# Mutating a minibinder against a GatB/YqeY domain-containing protein

The target is a GatB/YqeY domain-containing protein from Thermodesulfobacteriota.

Target sequence: MTLQEQIKQDLSLAIKAQNTEKKDALRVAMGEFGRMDKKALSDDEVVKVMIKLIKSEKELLEKSGKPLESPFIQVIEAYLPKPATEEEVMAWIGENVNLSEYKNKMQAMSVIIKHFGARVEGNAVKAILQKIP

Starting binder sequence: MKKLKKEEVKEFKKDFKRYAYYVYDIDWDIEFEELIKKLKKNKELYKEIKRSFARYYYFRLRKYDNFTLEDAKEIVDELLSQ

Predicted starting complex, target first:
């Protein structure tokens, strides 16, 4: 079952449960999926939409001087992959990346980011690479 | 009340039909005006899709200064009542 299919199923369940916050948030997400040029989205494409929705909500909250939390964010964040820990990233680098093959160890960022995807942010990977001698 | 230009009305209608299809599984392959007429025959569905589409429409346009959820509700009410 794809993430998109799971979200559609979860919307149906939220409607039955009368969970207004969840059904409203998921309908916004599904509306955004419909604006893509295709009927079926990959899990990576769904995650990118969810990140964009969270960013948009946080930008509005920040402009309003409010905390960067809301029921909308809480619902949408549940569909994001779990962030990789620093330990997990360092272990993978040690097992899969030969940093001495690069002129500058920061040149390994693209292969690391490609592997972890949405589980890491570029600044976090950069900080981890700076810790490796 | 904010007033939409002719091109914005065309985009609204396209966006509403897409939303009805993807979010509500409404694939009636009919023009916007006939779609609204048919939706109005099911008062509970019509009320709910108006409400949910207004919220979705607000989320799409709220990055513009001074555009509110109430603005979105008024636009949706106006254009779906025609």
């Amino acid at each position: 079952m794809t993430l998109q299919e799971q979200i559609k199923q979860d919307l149906s369940l939220a409607i039955k449960a009368q969970n207004t916050e969840k059904k409203d948030a998921l309908r916004v997400a599904m509306g955004e999926f419909g604006r893509m040029d295709k009927k079926a989205l990959s899990d990576d494409e769904v995650v990118k939409v969810m990140i964009k929705l969270i960013k948009s909500e946080k930008e509005l909250l920040e402009k309003s001087g409010k905390p960067l939390e809301s029921p909308f964010i809480q619902v949408i964040e549940a569909y994001l992959p779990k962030p990789a820990t620093e330990e997990e990233v360092m272990a993978w680098i040690g097992e899969n990346v030969n940093l001495s093959e690069y002129k500058n160890k920061m040149q390994a960022m693209s292969v690391i980011i490609k592997h972890f995807g949405a589980r890491v942010e570029g600044n976090a990977v950069k900080a981890i690479l700076q810790k490796i001698p | 009340m904010k007033k939409l230009k002719k091109e914005e009305v065309k985009e609204f209608k396209k966006d509403f039909k897409r939303y009805a299809y993807y979010v509500y599984d409404i694939d009636w392959d009919i023009e916007f005006e006939e779609l609204i007429k048919k939706l109005k025959k099911n008062k509970e569905l019509y009320k709910e899709i108006k409400r949910s589409f207004a919220r979705y429409y607000y989320f799409r346009l709220r990055k513009y200064d001074n555009f509110t959820l109430e603005d979105a509700k008024e636009i949706v009410d106006e254009l779906l009542s025609q």

All structures and binding effects described here are computed, and none has been tested by experiment.

1. The mutation E48I replaces a glutamate in helix 3 of the binder that forms salt bridges with the target's K23 and R27 and also lies against R27. Its predicted effect is to reduce binding greatly. The variant has no reliable modeled position on the target, so no contacts can be assigned to the isoleucine. A likely cause is that a hydrocarbon side chain cannot pair with these positive charges. The starting design remains the running best.

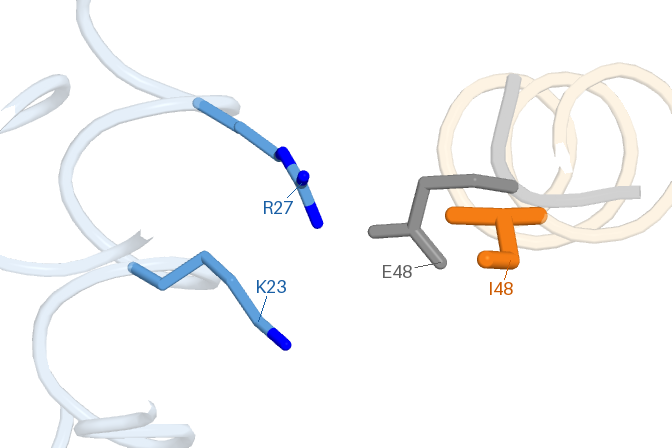
Close-up of E48I, with the old side chain in gray, the new one in orange, and target residues K23 and R27 in blue. The close-ups each come from a single predicted structure, whose polar contacts are dashed; some don't hold up in repeat predictions, and the text doesn't count them.

2. Binder F59, also in helix 3, rests against the target's V28 and F72. F59R is worth a look because it is predicted to impair binding. The arginine still reaches both residues and adds a salt bridge with target E57. That gain apparently fails to repay the cost of putting a charge on a hydrophobic patch, and F59 is retained.

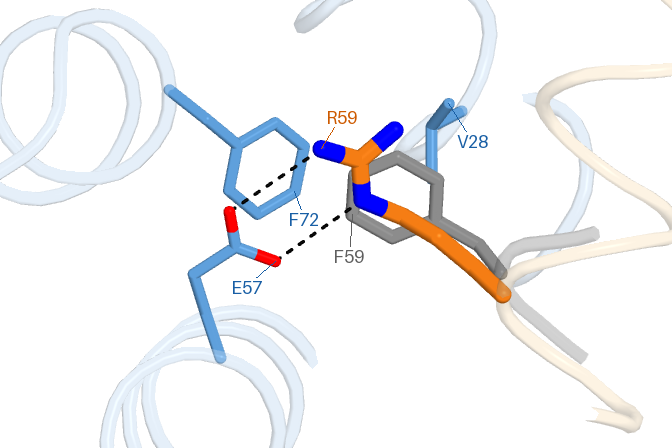
F59R is shown with target residues V28, E57 and F72.

3. R51L removes a helix 3 arginine that pairs with target D24 but sits near the like charges of target K23 and R27. The R51L variant probably binds the target worse, according to the model. Leucine finds no lasting contact, and the salt bridge from binder E48 to target K23 is among the other contacts lost. The pairing with D24 may be worth more than relief from repulsion, so R51 stays.

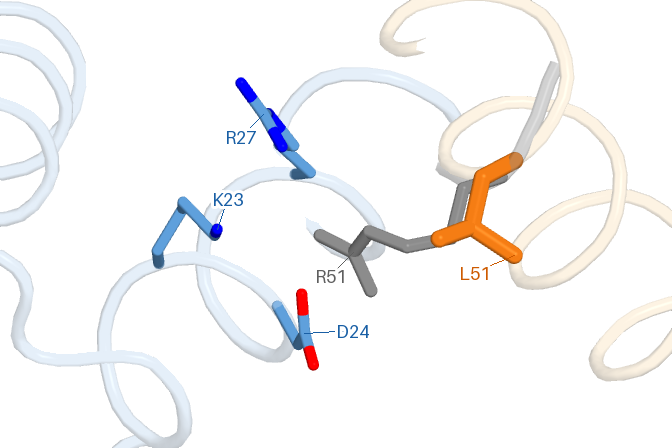
The R51L site appears beside the target's K23, D24 and R27.

4. Binder R60, in helix 3, lies against target R35, although both are positively charged. If we introduce R60W, we expect to see looser binding. Tryptophan keeps the contact with R35, also touches target E32, and removes the like-charge pairing. These changes look favorable, so the contacts do not explain the result. The mutation is set aside.

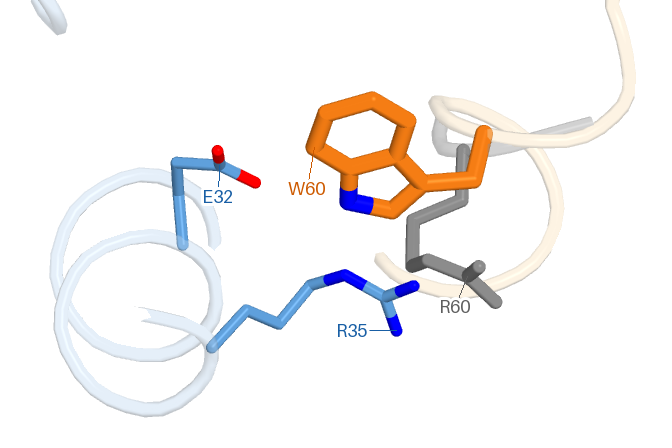
Close-up of R60W with target residues E32 and R35.

5. S52D puts an aspartate in helix 3, where the binder's serine only grazes target R27. The computed verdict on binding is that it is much worsened. Although an acid might be expected to suit R27, the model finds no dependable arrangement of the complex. Perhaps the site has too little room for a carboxylate, or the charge repels binder E48 one helical turn away. Serine is kept.

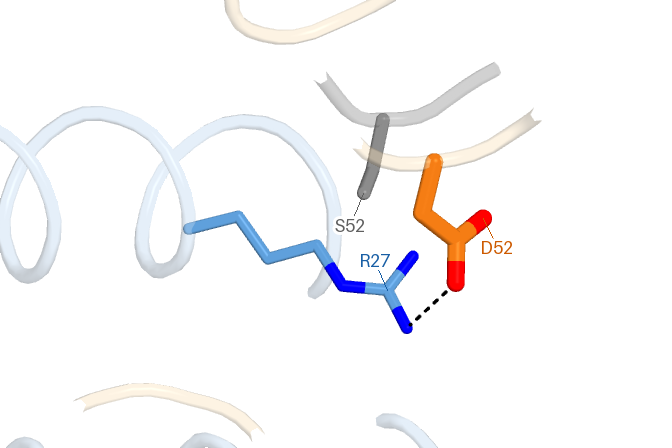
S52D is shown next to target R27.

6. E48D shortens by one methylene group the binder glutamate that pairs with target K23 and R27. If tested, it should come out ahead of the running best in predicted binding. Aspartate keeps the salt bridge with R27, while the bridge to K23 and the packing against R27 disappear. The shorter side chain may lose less freedom on binding, though the contacts alone do not account for the gain. E48D is carried forward in the new running best.

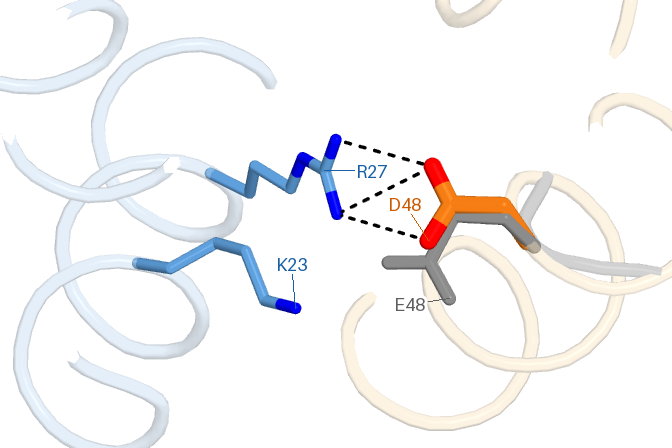
The E48D site appears with target residues K23 and R27.

7. R60Y places a tyrosine where the binder's arginine meets the like-charged R35 of the target. In essence, the mutation sharply reduces predicted binding. Tyrosine still touches R35, but contacts shift elsewhere: binder D48 gains a salt bridge with target K23, for example, while binder R62 loses its bridge to target E57. An aromatic ring at position 60 may disturb how the helix sits. The running best keeps R60.

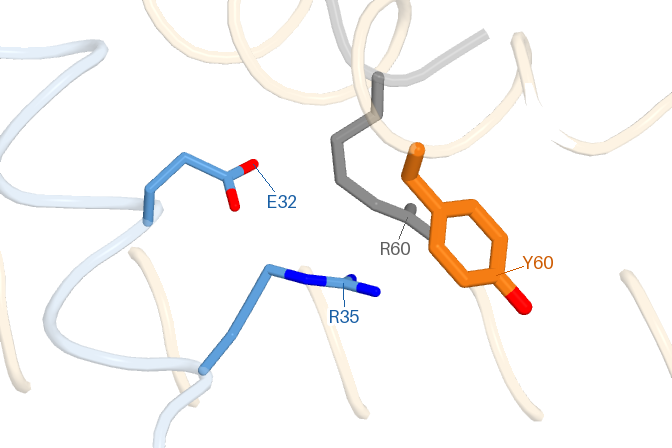
Close-up of R60Y with the target's E32 and R35.

8. Binder D25, in a loop, forms a salt bridge with target K8. D25A merits attention because it severely impairs modeled binding. Alanine makes no persistent contact with the target, and a new contact between binder Y58 and target L60 does not compensate. The charge pair probably anchors this loop to the target helix bearing K8, and D25 is retained.

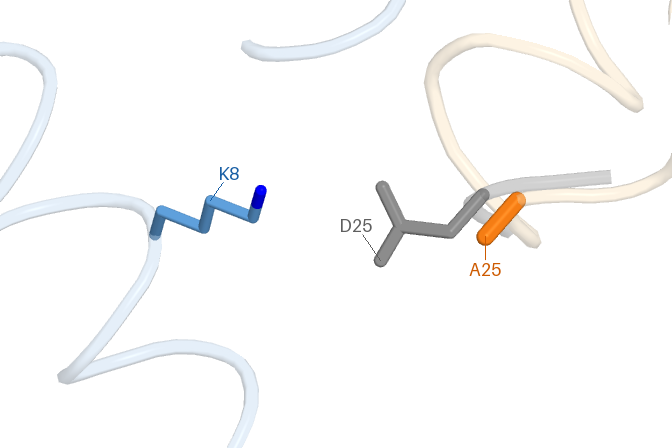
D25A is shown beside target K8.

9. D48P substitutes proline for the binder aspartate that pairs with target R27. This variant is predicted to bind the target far worse. Proline has no stable partner, and binder R51 also loses its salt bridge with target D24. As with isoleucine at this position, loss of the negative charge is a plausible cause. Proline may also distort helix 3, since it lacks a backbone amide hydrogen. D48 stays.

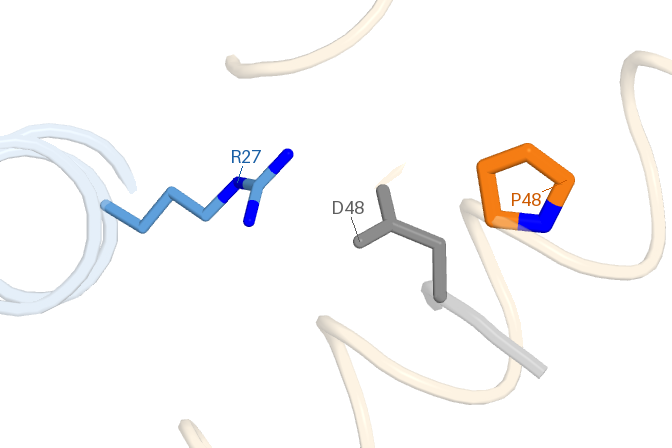
The D48P site appears with target R27.

10. Binder Y19, in helix 1, lies over target G31. If we introduce Y19F, removing only the hydroxyl group, we expect binding to hold roughly steady. Phenylalanine covers G31 too, and contacts gained elsewhere, including a hydrogen bond from binder S52 to target R27, bring no clear advantage. The ring seems to be the useful part, fitting the surface left open by glycine's lack of a side chain. The running best keeps Y19.

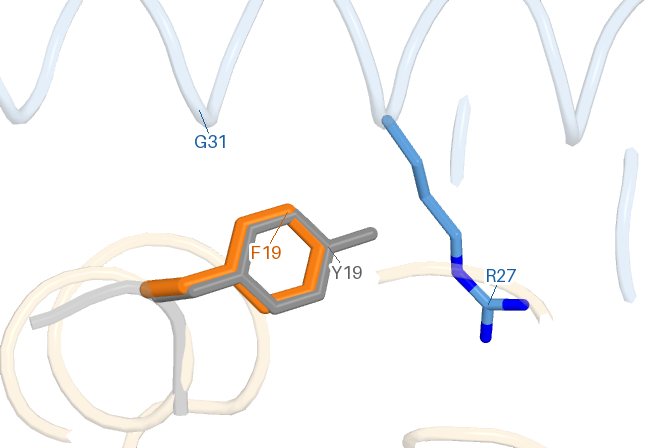
Close-up of Y19F with target residues R27 and G31.

11. F59M exchanges the binder ring that contacts target V28 and F72 for a flexible, nonpolar side chain. The predicted verdict on binding is little change. Methionine touches the same target residues. Taken with F59R, this suggests that the patch needs a hydrophobic partner, which need not be aromatic. The mutation is not carried forward.

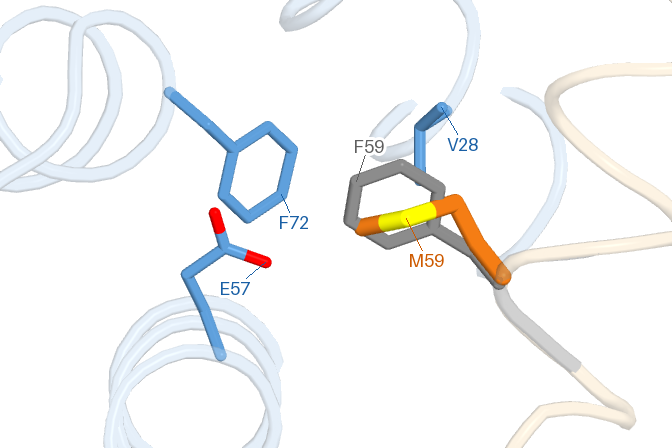
F59M is shown with the target's V28, E57 and F72.

12. R62S shortens a helix 3 arginine that runs along target E57 and L60 and forms a salt bridge with E57. If tested, the variant is expected to fall far behind the running best. Serine still touches L60 but loses E57. New contacts from binder Y58 and F59 to target L60 and L53, respectively, apparently cannot replace the charge pair. R62 is kept.

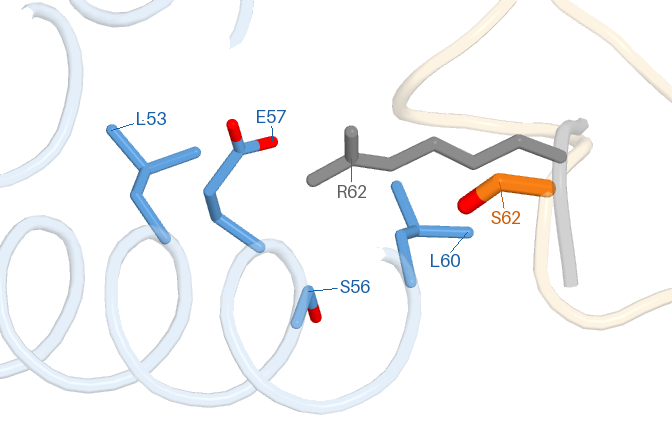
The R62S site appears with target residues L53, S56, E57 and L60.

13. Y56I replaces a helix 3 tyrosine that sits against target G31 in the running best. What the mutation does in the model is reduce binding substantially. Isoleucine contacts target R27, V28 and G31, while binder V23 and Y24 both lose their hold on R27. A branched side chain may fit over glycine less well than a flat ring and so displace its neighbors, even though it touches more residues. Y56 stays.

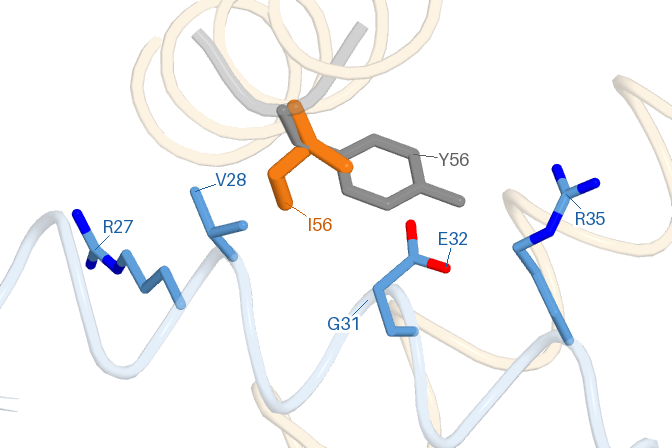
Close-up of Y56I with target residues R27, V28, G31, E32 and R35.

14. Y19R puts an arginine in place of the helix 1 ring that covers target G31. The mutation is instructive because it is predicted to impair binding severely. No trustworthy placement of the binder emerges, so the new contacts are unknown. Since phenylalanine is tolerated here, the likely problems are loss of the ring and a new positive charge near target R27. The running best is unchanged.

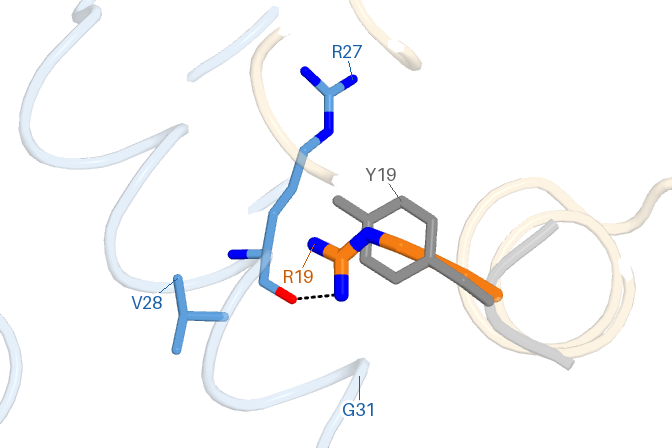
Y19R is shown with the target's R27, V28 and G31.

15. R62Q offers a neutral amide where the binder's arginine pairs with target E57 and touches L60. By the model's estimate, the R62Q variant probably binds worse. Glutamine instead lies against target S56 and forms a hydrogen bond with it. That bond may explain why the setback is smaller than with serine, but it seems an incomplete substitute for the salt bridge. Arginine is retained.

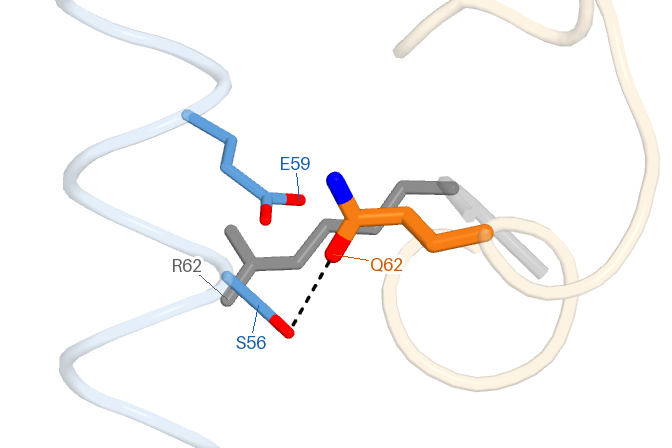
Close-up of R62Q, with the old binder superimposed on the new pose, showing target residues S56 and E59.

16. R62E reverses the charge of the same binder arginine, the partner of target E57 and L60. If we introduce it, we see much looser binding in the model. Like glutamine, glutamate forms a hydrogen bond with target S56, but it also brings a negative charge close to target E59. Repulsion probably adds to the cost of the lost salt bridge, even though binder R55 now pairs with E57. The mutation is dropped.

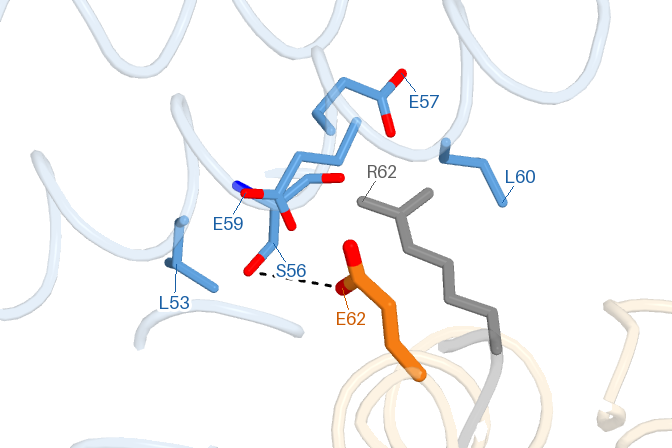
The R62E site appears with target residues L53, S56, E57, E59 and L60.

17. Y22M replaces a helix 1 tyrosine that rests on target G34. The computed verdict on binding is that it is improved. Methionine keeps G34 and also reaches target M30, F33 and K39, probably because a flexible chain follows this surface better than a rigid ring. Binder E11 and K14 gain salt bridges with target R35 and D37, respectively, and binder R18 is no longer close to R35's like charge. These shifts may also help, although binder V23 and Y24 lose some packing. Y22M joins E48D in the running best.

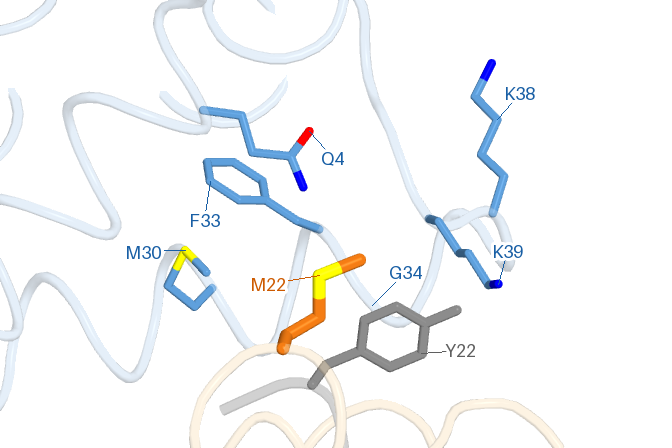
Y22M is shown with target residues Q4, M30, F33, G34, K38 and K39.

The best design overall carries Y22M and E48D, and it is predicted to bind far better than the starting design, with a confidently modeled interface.

Final binder sequence: MKKLKKEEVKEFKKDFKRYAYMVYDIDWDIEFEELIKKLKKNKELYKDIKRSFARYYYFRLRKYDNFTLEDAKEIVDELLSQ

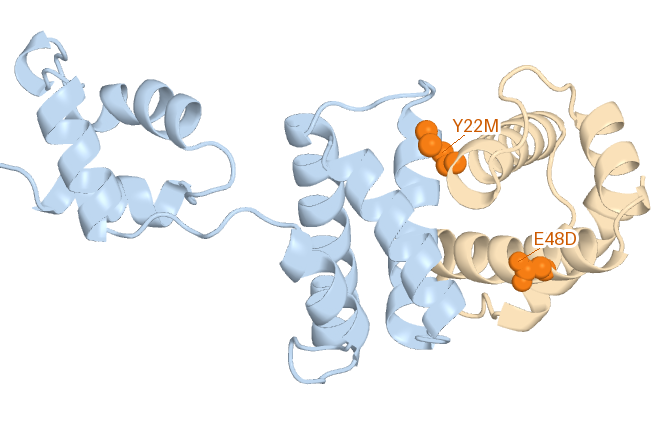
The whole final complex, with the target in pale blue, the binder in pale orange, and the side chains changed by Y22M and E48D as orange spheres.

For this target, the predictions favor a binder that combines nonpolar packing with well-placed charge pairs. Binder positions 19 and 56 do best with aromatic rings over target G31: tyrosine or phenylalanine at 19, and tyrosine at 56. Position 22 favors methionine against target M30, F33 and G34, while position 59 accepts phenylalanine or methionine against target V28 and F72.

Among the charged positions, the predictions favor aspartate at binder position 25 for target K8, and an acid at 48, preferably aspartate, for target R27. Arginine is favored at binder position 62 for target E57, and it outperforms leucine at 51, near target D24.

The changes to avoid, on these predictions, are removing those charges, placing arginine at binder position 19 or 59, putting isoleucine at 56, and replacing the small serine at 52 with aspartate. Binder R60 is also better kept than exchanged for tryptophan or tyrosine, despite its closeness to target R35, so a nearby like charge is not by itself sufficient reason to replace a residue.